# Designing a helical minibinder against an RsbU-like phosphatase

A protein surface that mixes hydrocarbon with charge poses a double problem. A binder must cover the nonpolar side chains closely enough to exclude water, yet accommodate the polar groups that lose water along with them. The largely helical site considered here, on a phosphoserine phosphatase RsbU-like protein from Micrococcales, is such a surface. The starting binder has 67 residues, with two helices joined by an acidic stretch.

Target sequence: MTVDAVDRVRQSYRVAFLRYLPRREEAALLTGYDIGRAALKERVSVVALSAIHHEVLTEALLEDGADAAHTITSAEQFLAEVLAPFDLASGVVGDLAPKPGAAGR

Starting binder: SSAAIKAKALAILRRFGDIIEIFKNRNSDDDDDDDDDDDDDGDDEEREFLKIAKEFIRSLRDVVDSD

All structures and binding outcomes here come from prediction, and none has been measured. Each variant is compared with the parent, the best design up to that point.

## K6V and V64M

In the binder's first helix, K6 grazes target L61, E63 and A68. In the second, V64 rests against target A69 and I72. With both replaced, the variant scores far below the parent.

No reliable bound arrangement emerges, so there are no new contacts to inspect. Methionine may be too long for the space valine fills, or the lysine may matter more than its light contact suggests. The two effects cannot be separated.

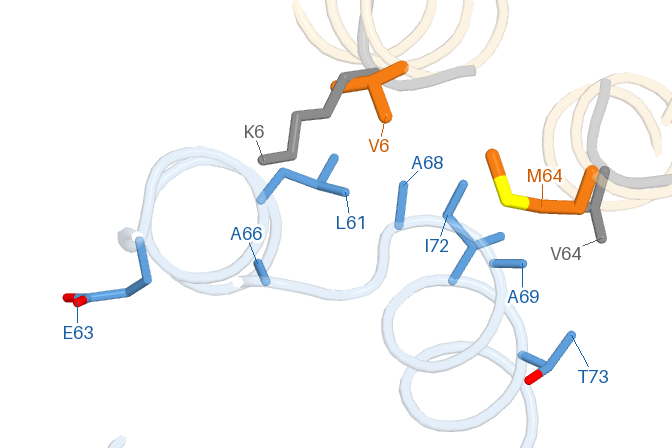
V64M and K6V near target L61, E63, A68, A69 and I72, with the variant laid onto the parent's pose; old side chains are gray, new ones orange and target residues blue. Only one of the repeated predictions is pictured each time, with dashes for its possible hydrogen bonds; the text follows the consensus of the predictions, so the two can differ.

## S2N

Binder S2, near the start of the first helix, only brushes target A66 and A68. Replacing it with asparagine is predicted to be beneficial, and this variant becomes the parent.

N2 forms hydrogen bonds to the backbone of both alanines, where a target loop enters a helix. Asparagine reaches farther than serine, and its amide can both donate and accept hydrogen bonds. With only one replacement involved, the gain belongs to this position, and the new bonds are its likely source.

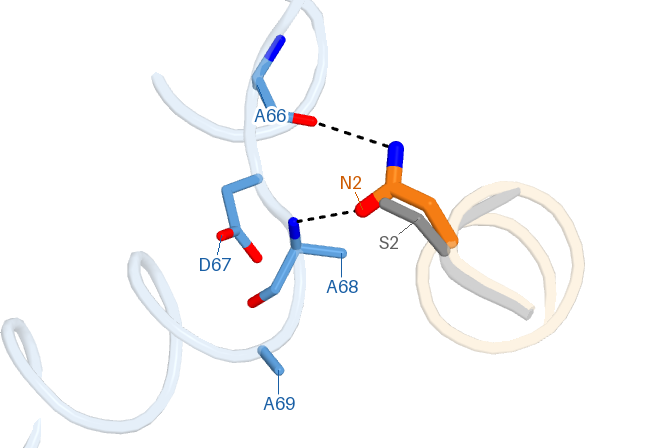
S2N beside target A66, D67, A68 and A69, with the old binder laid onto the new pose.

## I5L, L13R and L50R

Binder I5 lies against target A68, and binder L50 lightly touches target V46. Binder L13 packs against target H54 and L57, with a backbone hydrogen bond to the histidine. Together, the three replacements are predicted to be severely deleterious.

The variant has no dependable docked structure. Two leucines have become long, charged arginines, and the cost of burying charge against nonpolar surface is a plausible explanation, although I5L may contribute.

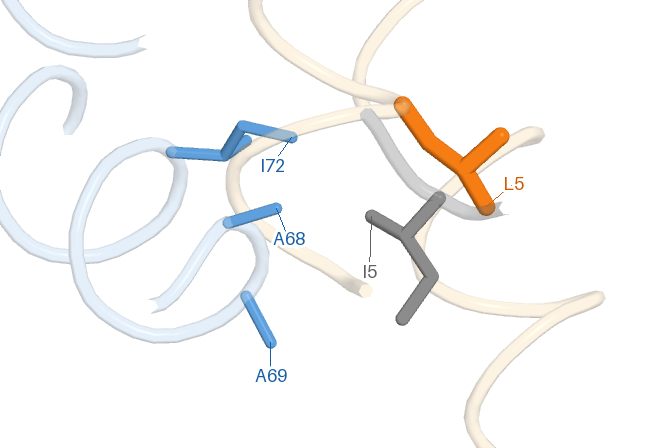
I5L near target A68, A69 and I72, with the variant laid onto the parent's pose.

## F23V, K54V and V64L

Binder F23 covers target V47, binder K54 skims target L96, and binder V64 meets target A69 and I72. The modelled interaction gets weaker with this set, so the parent stays.

Binder V23 and L64 keep their predecessors' partners, V54 settles against target L96, and binder L13 adds target T58. These contacts do not explain the decline, though valine does offer less surface than phenylalanine.

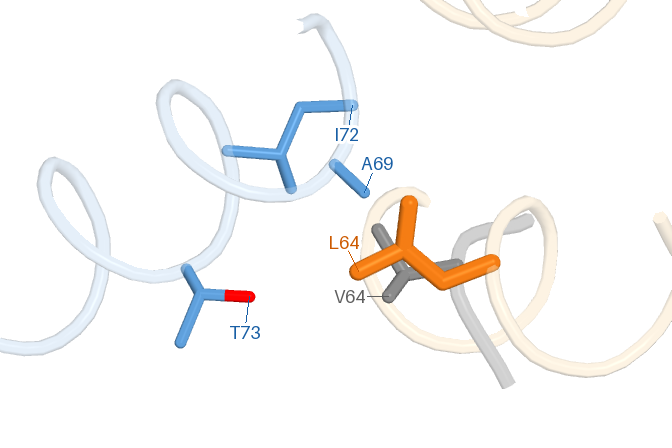
V64L beside target A69, I72 and T73.

## L13Y, E46I and L60I

Binder L13 sits on target H54 and L57, binder E46 leans on target V46, and binder L60 makes only glancing contact with target L57 and I72. The combination is expected to hurt badly.

Again, no trustworthy pose results. Tyrosine is bulkier than leucine and carries a hydroxyl, so it may fit poorly at binder position 13. The accompanying replacements leave this uncertain.

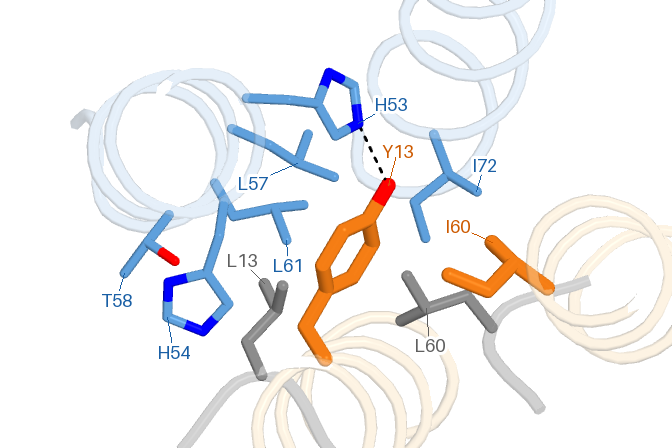
L13Y and L60I near target H53, H54, L57, T58, L61 and I72.

## K24Y and R61F

Binder K24 is in marginal contact with target V47 and A51, while binder R61 forms a salt bridge with target E76. The variant with aromatic rings at both positions scores below the parent.

Binder Y24 packs against target V47 and A48, F61 lies against target E76, and binder L50 picks up target L83. Phenylalanine cannot balance a carboxylate's charge, however, and the lost salt bridge may outweigh the added packing.

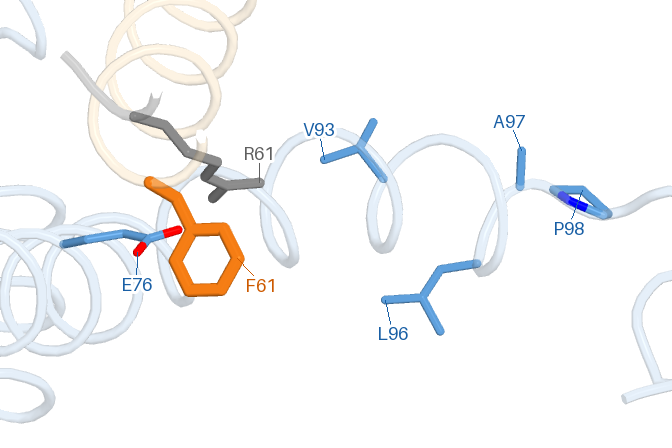
R61F with target E76, V93, L96, A97 and P98.

## D32A, D38A and K54H

Binder D32, in the loop, and D38, in the second helix, have no lasting contact with the target. Binder K54 just reaches target L96. These replacements are predicted to be helpful, and all three carry forward.

The new binder H54 packs against target D87 and forms a hydrogen bond with it. Binder I5 gains target A69, L50 gains target L83, and R47 bonds to the backbone of target S90, while binder I20 loses target H54. The new histidine's pairing with aspartate is an attractive explanation. The alanines remain out of contact, but removing negative charge could also help.

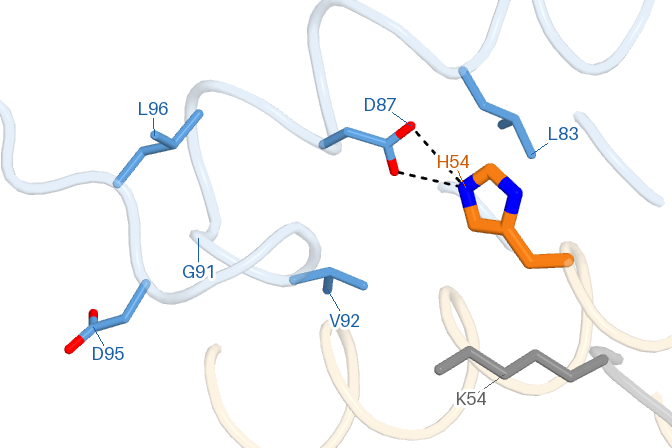
K54H with target L83, D87, G91, V92, D95 and L96.

## I20T and K24F

Binder I20 packs against target S50 and A51, and binder K24 sits at the fringe of target V47 and A51. With this pair of replacements, the modelled interaction gets much weaker.

Binder T20 contacts target V47 and A51, and F24 covers target V47 and A48. In the other helix, binder F56, I57 and L60 lose target H53, A80 and E76, respectively. A smaller, more polar residue at position 20 and a new ring nearby may shift how both helices sit.

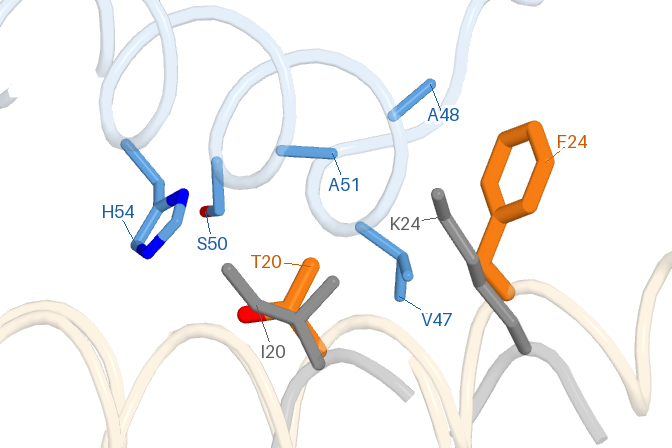
I20T and K24F beside target V47, A48, S50, A51 and H54.

## N2L and K24R

Binder N2 bonds to the backbone of target A66 and A68, whereas binder K24 hardly reaches target V47 and A51. Replacing both is predicted to be harmful.

Binder L2 merely grazes target D67, A68 and A69. Binder R24 packs against target V47, and K6 loses target L62. Leucine is about the size of asparagine but has no polar side-chain group, so the missing hydrogen bonds are the likeliest cause.

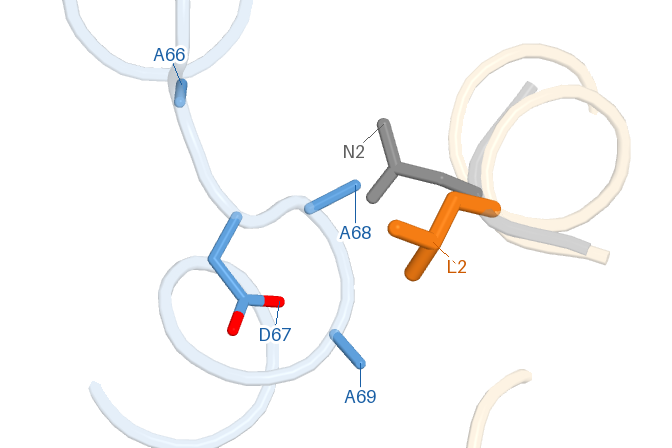
N2L beside target A66, D67, A68 and A69.

## N2D, L10R and L60I

In the parent, binder N2 bonds to the target backbone at A66 and A68, L10 lightly touches target L61 and L62, and L60 packs against target I72 and E76. This variant scores below it.

Binder D2 keeps the bond to target A68, loses the one to A66, and brings negative charge close to target D67. Binder R10 skims target L62, and I60 keeps the leucine's partners. Binder K6 moves from target L62 to A68, and F56 loses target H53. Repulsion between the aspartates probably contributes, though it is not tested alone.

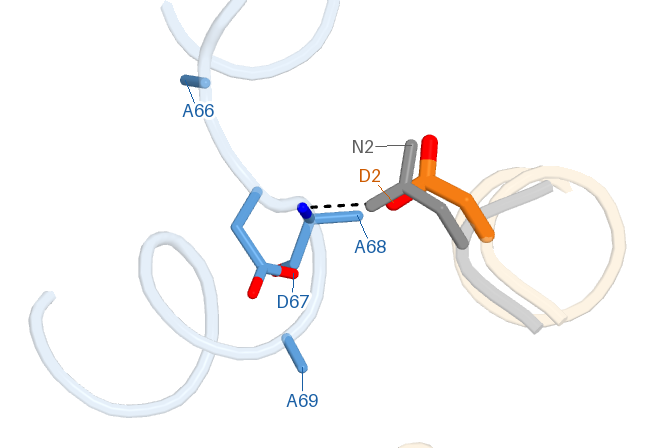
N2D beside target A66, D67, A68 and A69.

## D31E

Binder D31 lies in the loop and makes no steady contact with the target. Lengthening it to glutamate is predicted to be neutral, and the parent is retained.

E31 also stays clear of the target, so the replacement changes neither charge nor contacts.

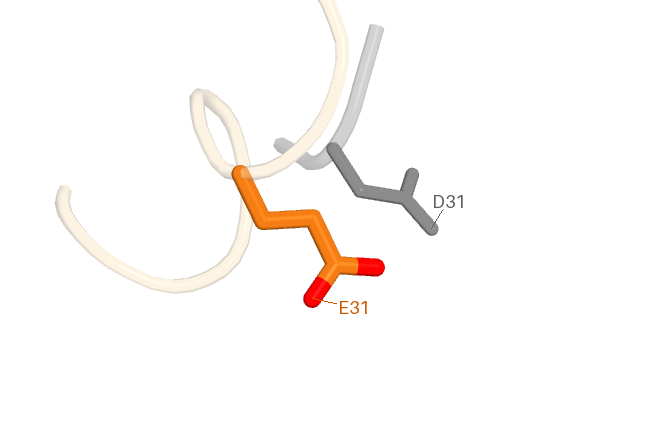
D31E, with no target residue close enough to be drawn.

## D65E

Binder D65, near the end of the second helix, has no regular partner on the target. The glutamate variant scores about level with the parent and is not adopted.

E65 finds no partner either, which probably explains why the extra methylene matters little.

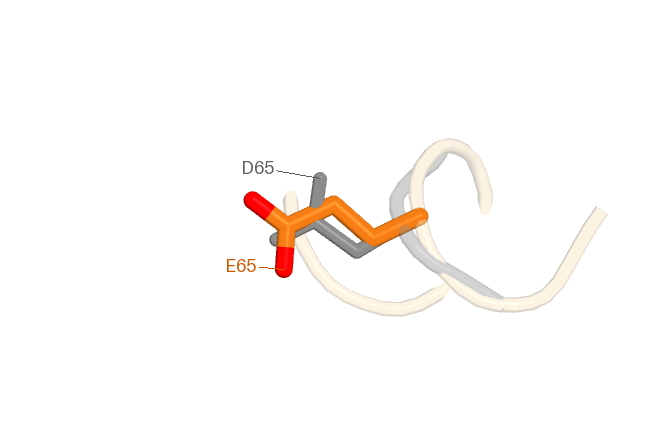
D65E, shown without target residues because none is near enough.

## F16L and L50F

Binder F16 rests on target S50. Binder L50 is now surrounded by target V46, L83, F86, D87 and V92. Exchanging the two residue types is expected to hurt.

Binder L16 has no steady target contact. Binder F50 keeps target V46 but trades the other partners for V93 and L96. Binder I5 loses target A69, E46 loses target V46, and R47 loses its bond to target S90. Leucine seems too short at position 16 and phenylalanine too large at 50, although either misfit could dominate.

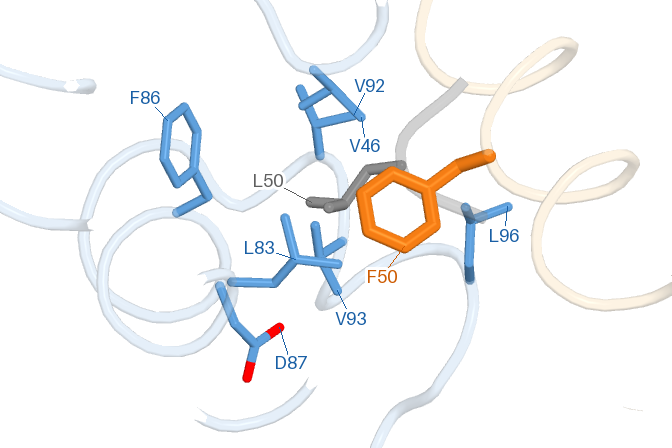
L50F with target V46, L83, F86, D87, V92, V93 and L96.

## L10F

Binder L10 makes light contact with target L61 and L62. Phenylalanine here is predicted to be harmless but brings no clear gain, so the parent is unchanged.

The ring packs against target T58, L61 and L62, while binder K6 loses target L62. The gain and loss may cancel, a reminder that added packing need not improve a design.

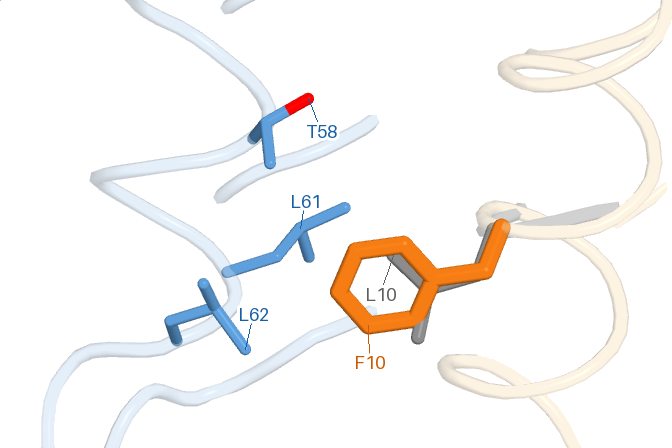
L10F beside target T58, L61 and L62.

## L13G, R47H and L50I

Binder L13 covers target H54 and L57. Binder R47 contacts target V92 and bonds to the backbone of S90, and binder L50 nestles among target V46, L83, F86, D87 and V92. The variant scores far below the parent.

Binder G13 keeps the backbone hydrogen bond to target H54 but loses the packing. Binder H47 retains only target V92, and I50 loses target L83 and D87. Binder F56 also loses target H53 and L79, and L60 loses target E76. Glycine probably leaves a cavity and destabilizes the helix, but all three replacements remove contacts.

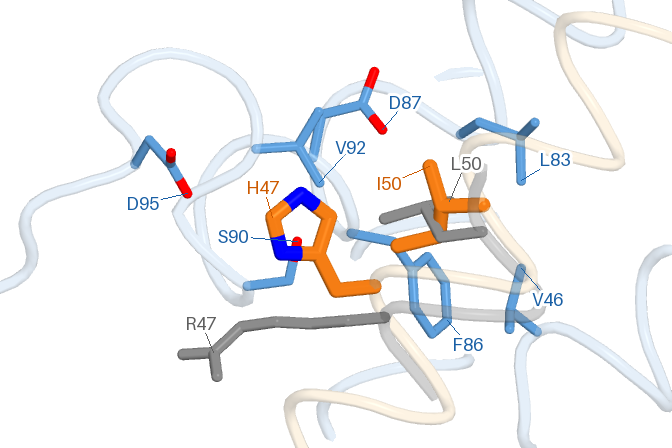
L50I and R47H with target V46, L83, F86, D87, S90, V92 and D95.

## E46N and I57M

Binder E46 lies against target V46, and binder I57 against target E76, L79 and A80. The modelled interaction gets stronger with these replacements, and both are kept.

Binder N46 retains the packing and adds a hydrogen bond to the backbone of target V46. M57 keeps the isoleucine's partners, perhaps fitting them better through its flexibility. Binder F16 and I20 gain target H54, and E45 gains target V47. Binder R47 loses its bond to target S90, and L60 loses target E76. The new backbone bond is a plausible source of the gain, but neither replacement is tested alone.

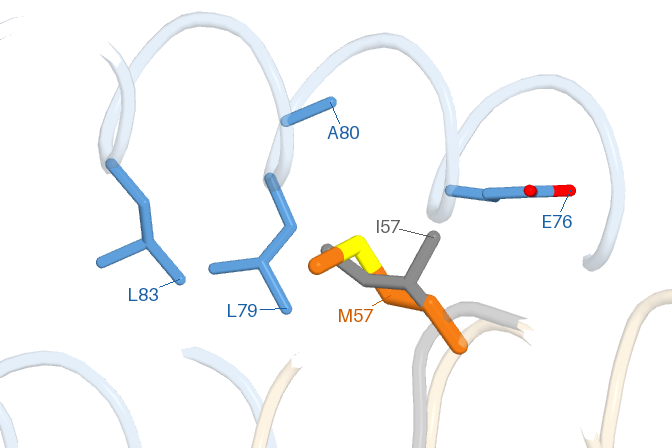
I57M beside target E76, L79, A80 and L83.

## The resulting design

The best design carries S2N, D32A, D38A, E46N, K54H and I57M. It scores far above the starting binder, and its interface is predicted with confidence.

Final binder: SNAAIKAKALAILRRFGDIIEIFKNRNSDDDADDDDDADDDGDDENREFLKIAHEFMRSLRDVVDSD

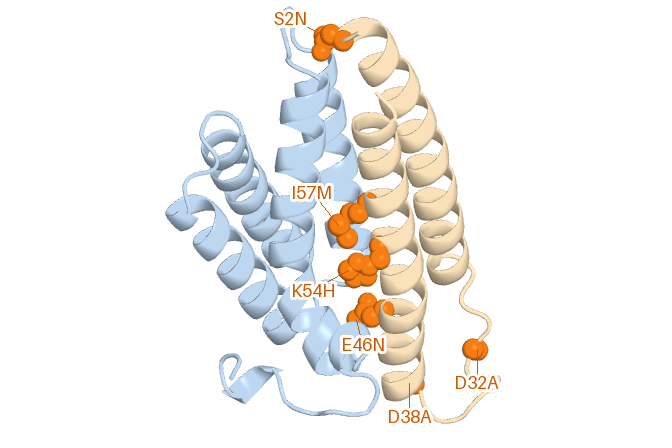
The final complex, with the target pale blue, the binder pale orange and side chains that differ from the start shown as orange spheres.

## What this target asks of a binder

The predictions favor a nonpolar face shared between the helices. In the first, binder I5, A9, L10, L13, F16, I20 and F23 cover the target from V47 to I72. In the second, F49, L50, F56, M57, L60 and V64 extend the coverage to target L79, L83 and F86. Leucine appears well suited to binder positions 13 and 50, where every alternative belongs to a lower-scoring variant, though always alongside other replacements. Position 10 accepts leucine or phenylalanine.

Around this face, the predictions favor well-matched polar groups: asparagine at binder positions 2 and 46 for the target backbone, histidine at 54 for target D87, and arginine at 61 for target E76. Only N2 has a benefit established in isolation.

They weigh against charge or cavities in the nonpolar face, an acid beside target D67, and trading hydrogen bonds or the salt bridge for hydrocarbon. Larger side chains at binder positions 24 and 64 appear only in lower-scoring combinations, and conservative changes away from the interface offer no predicted gain.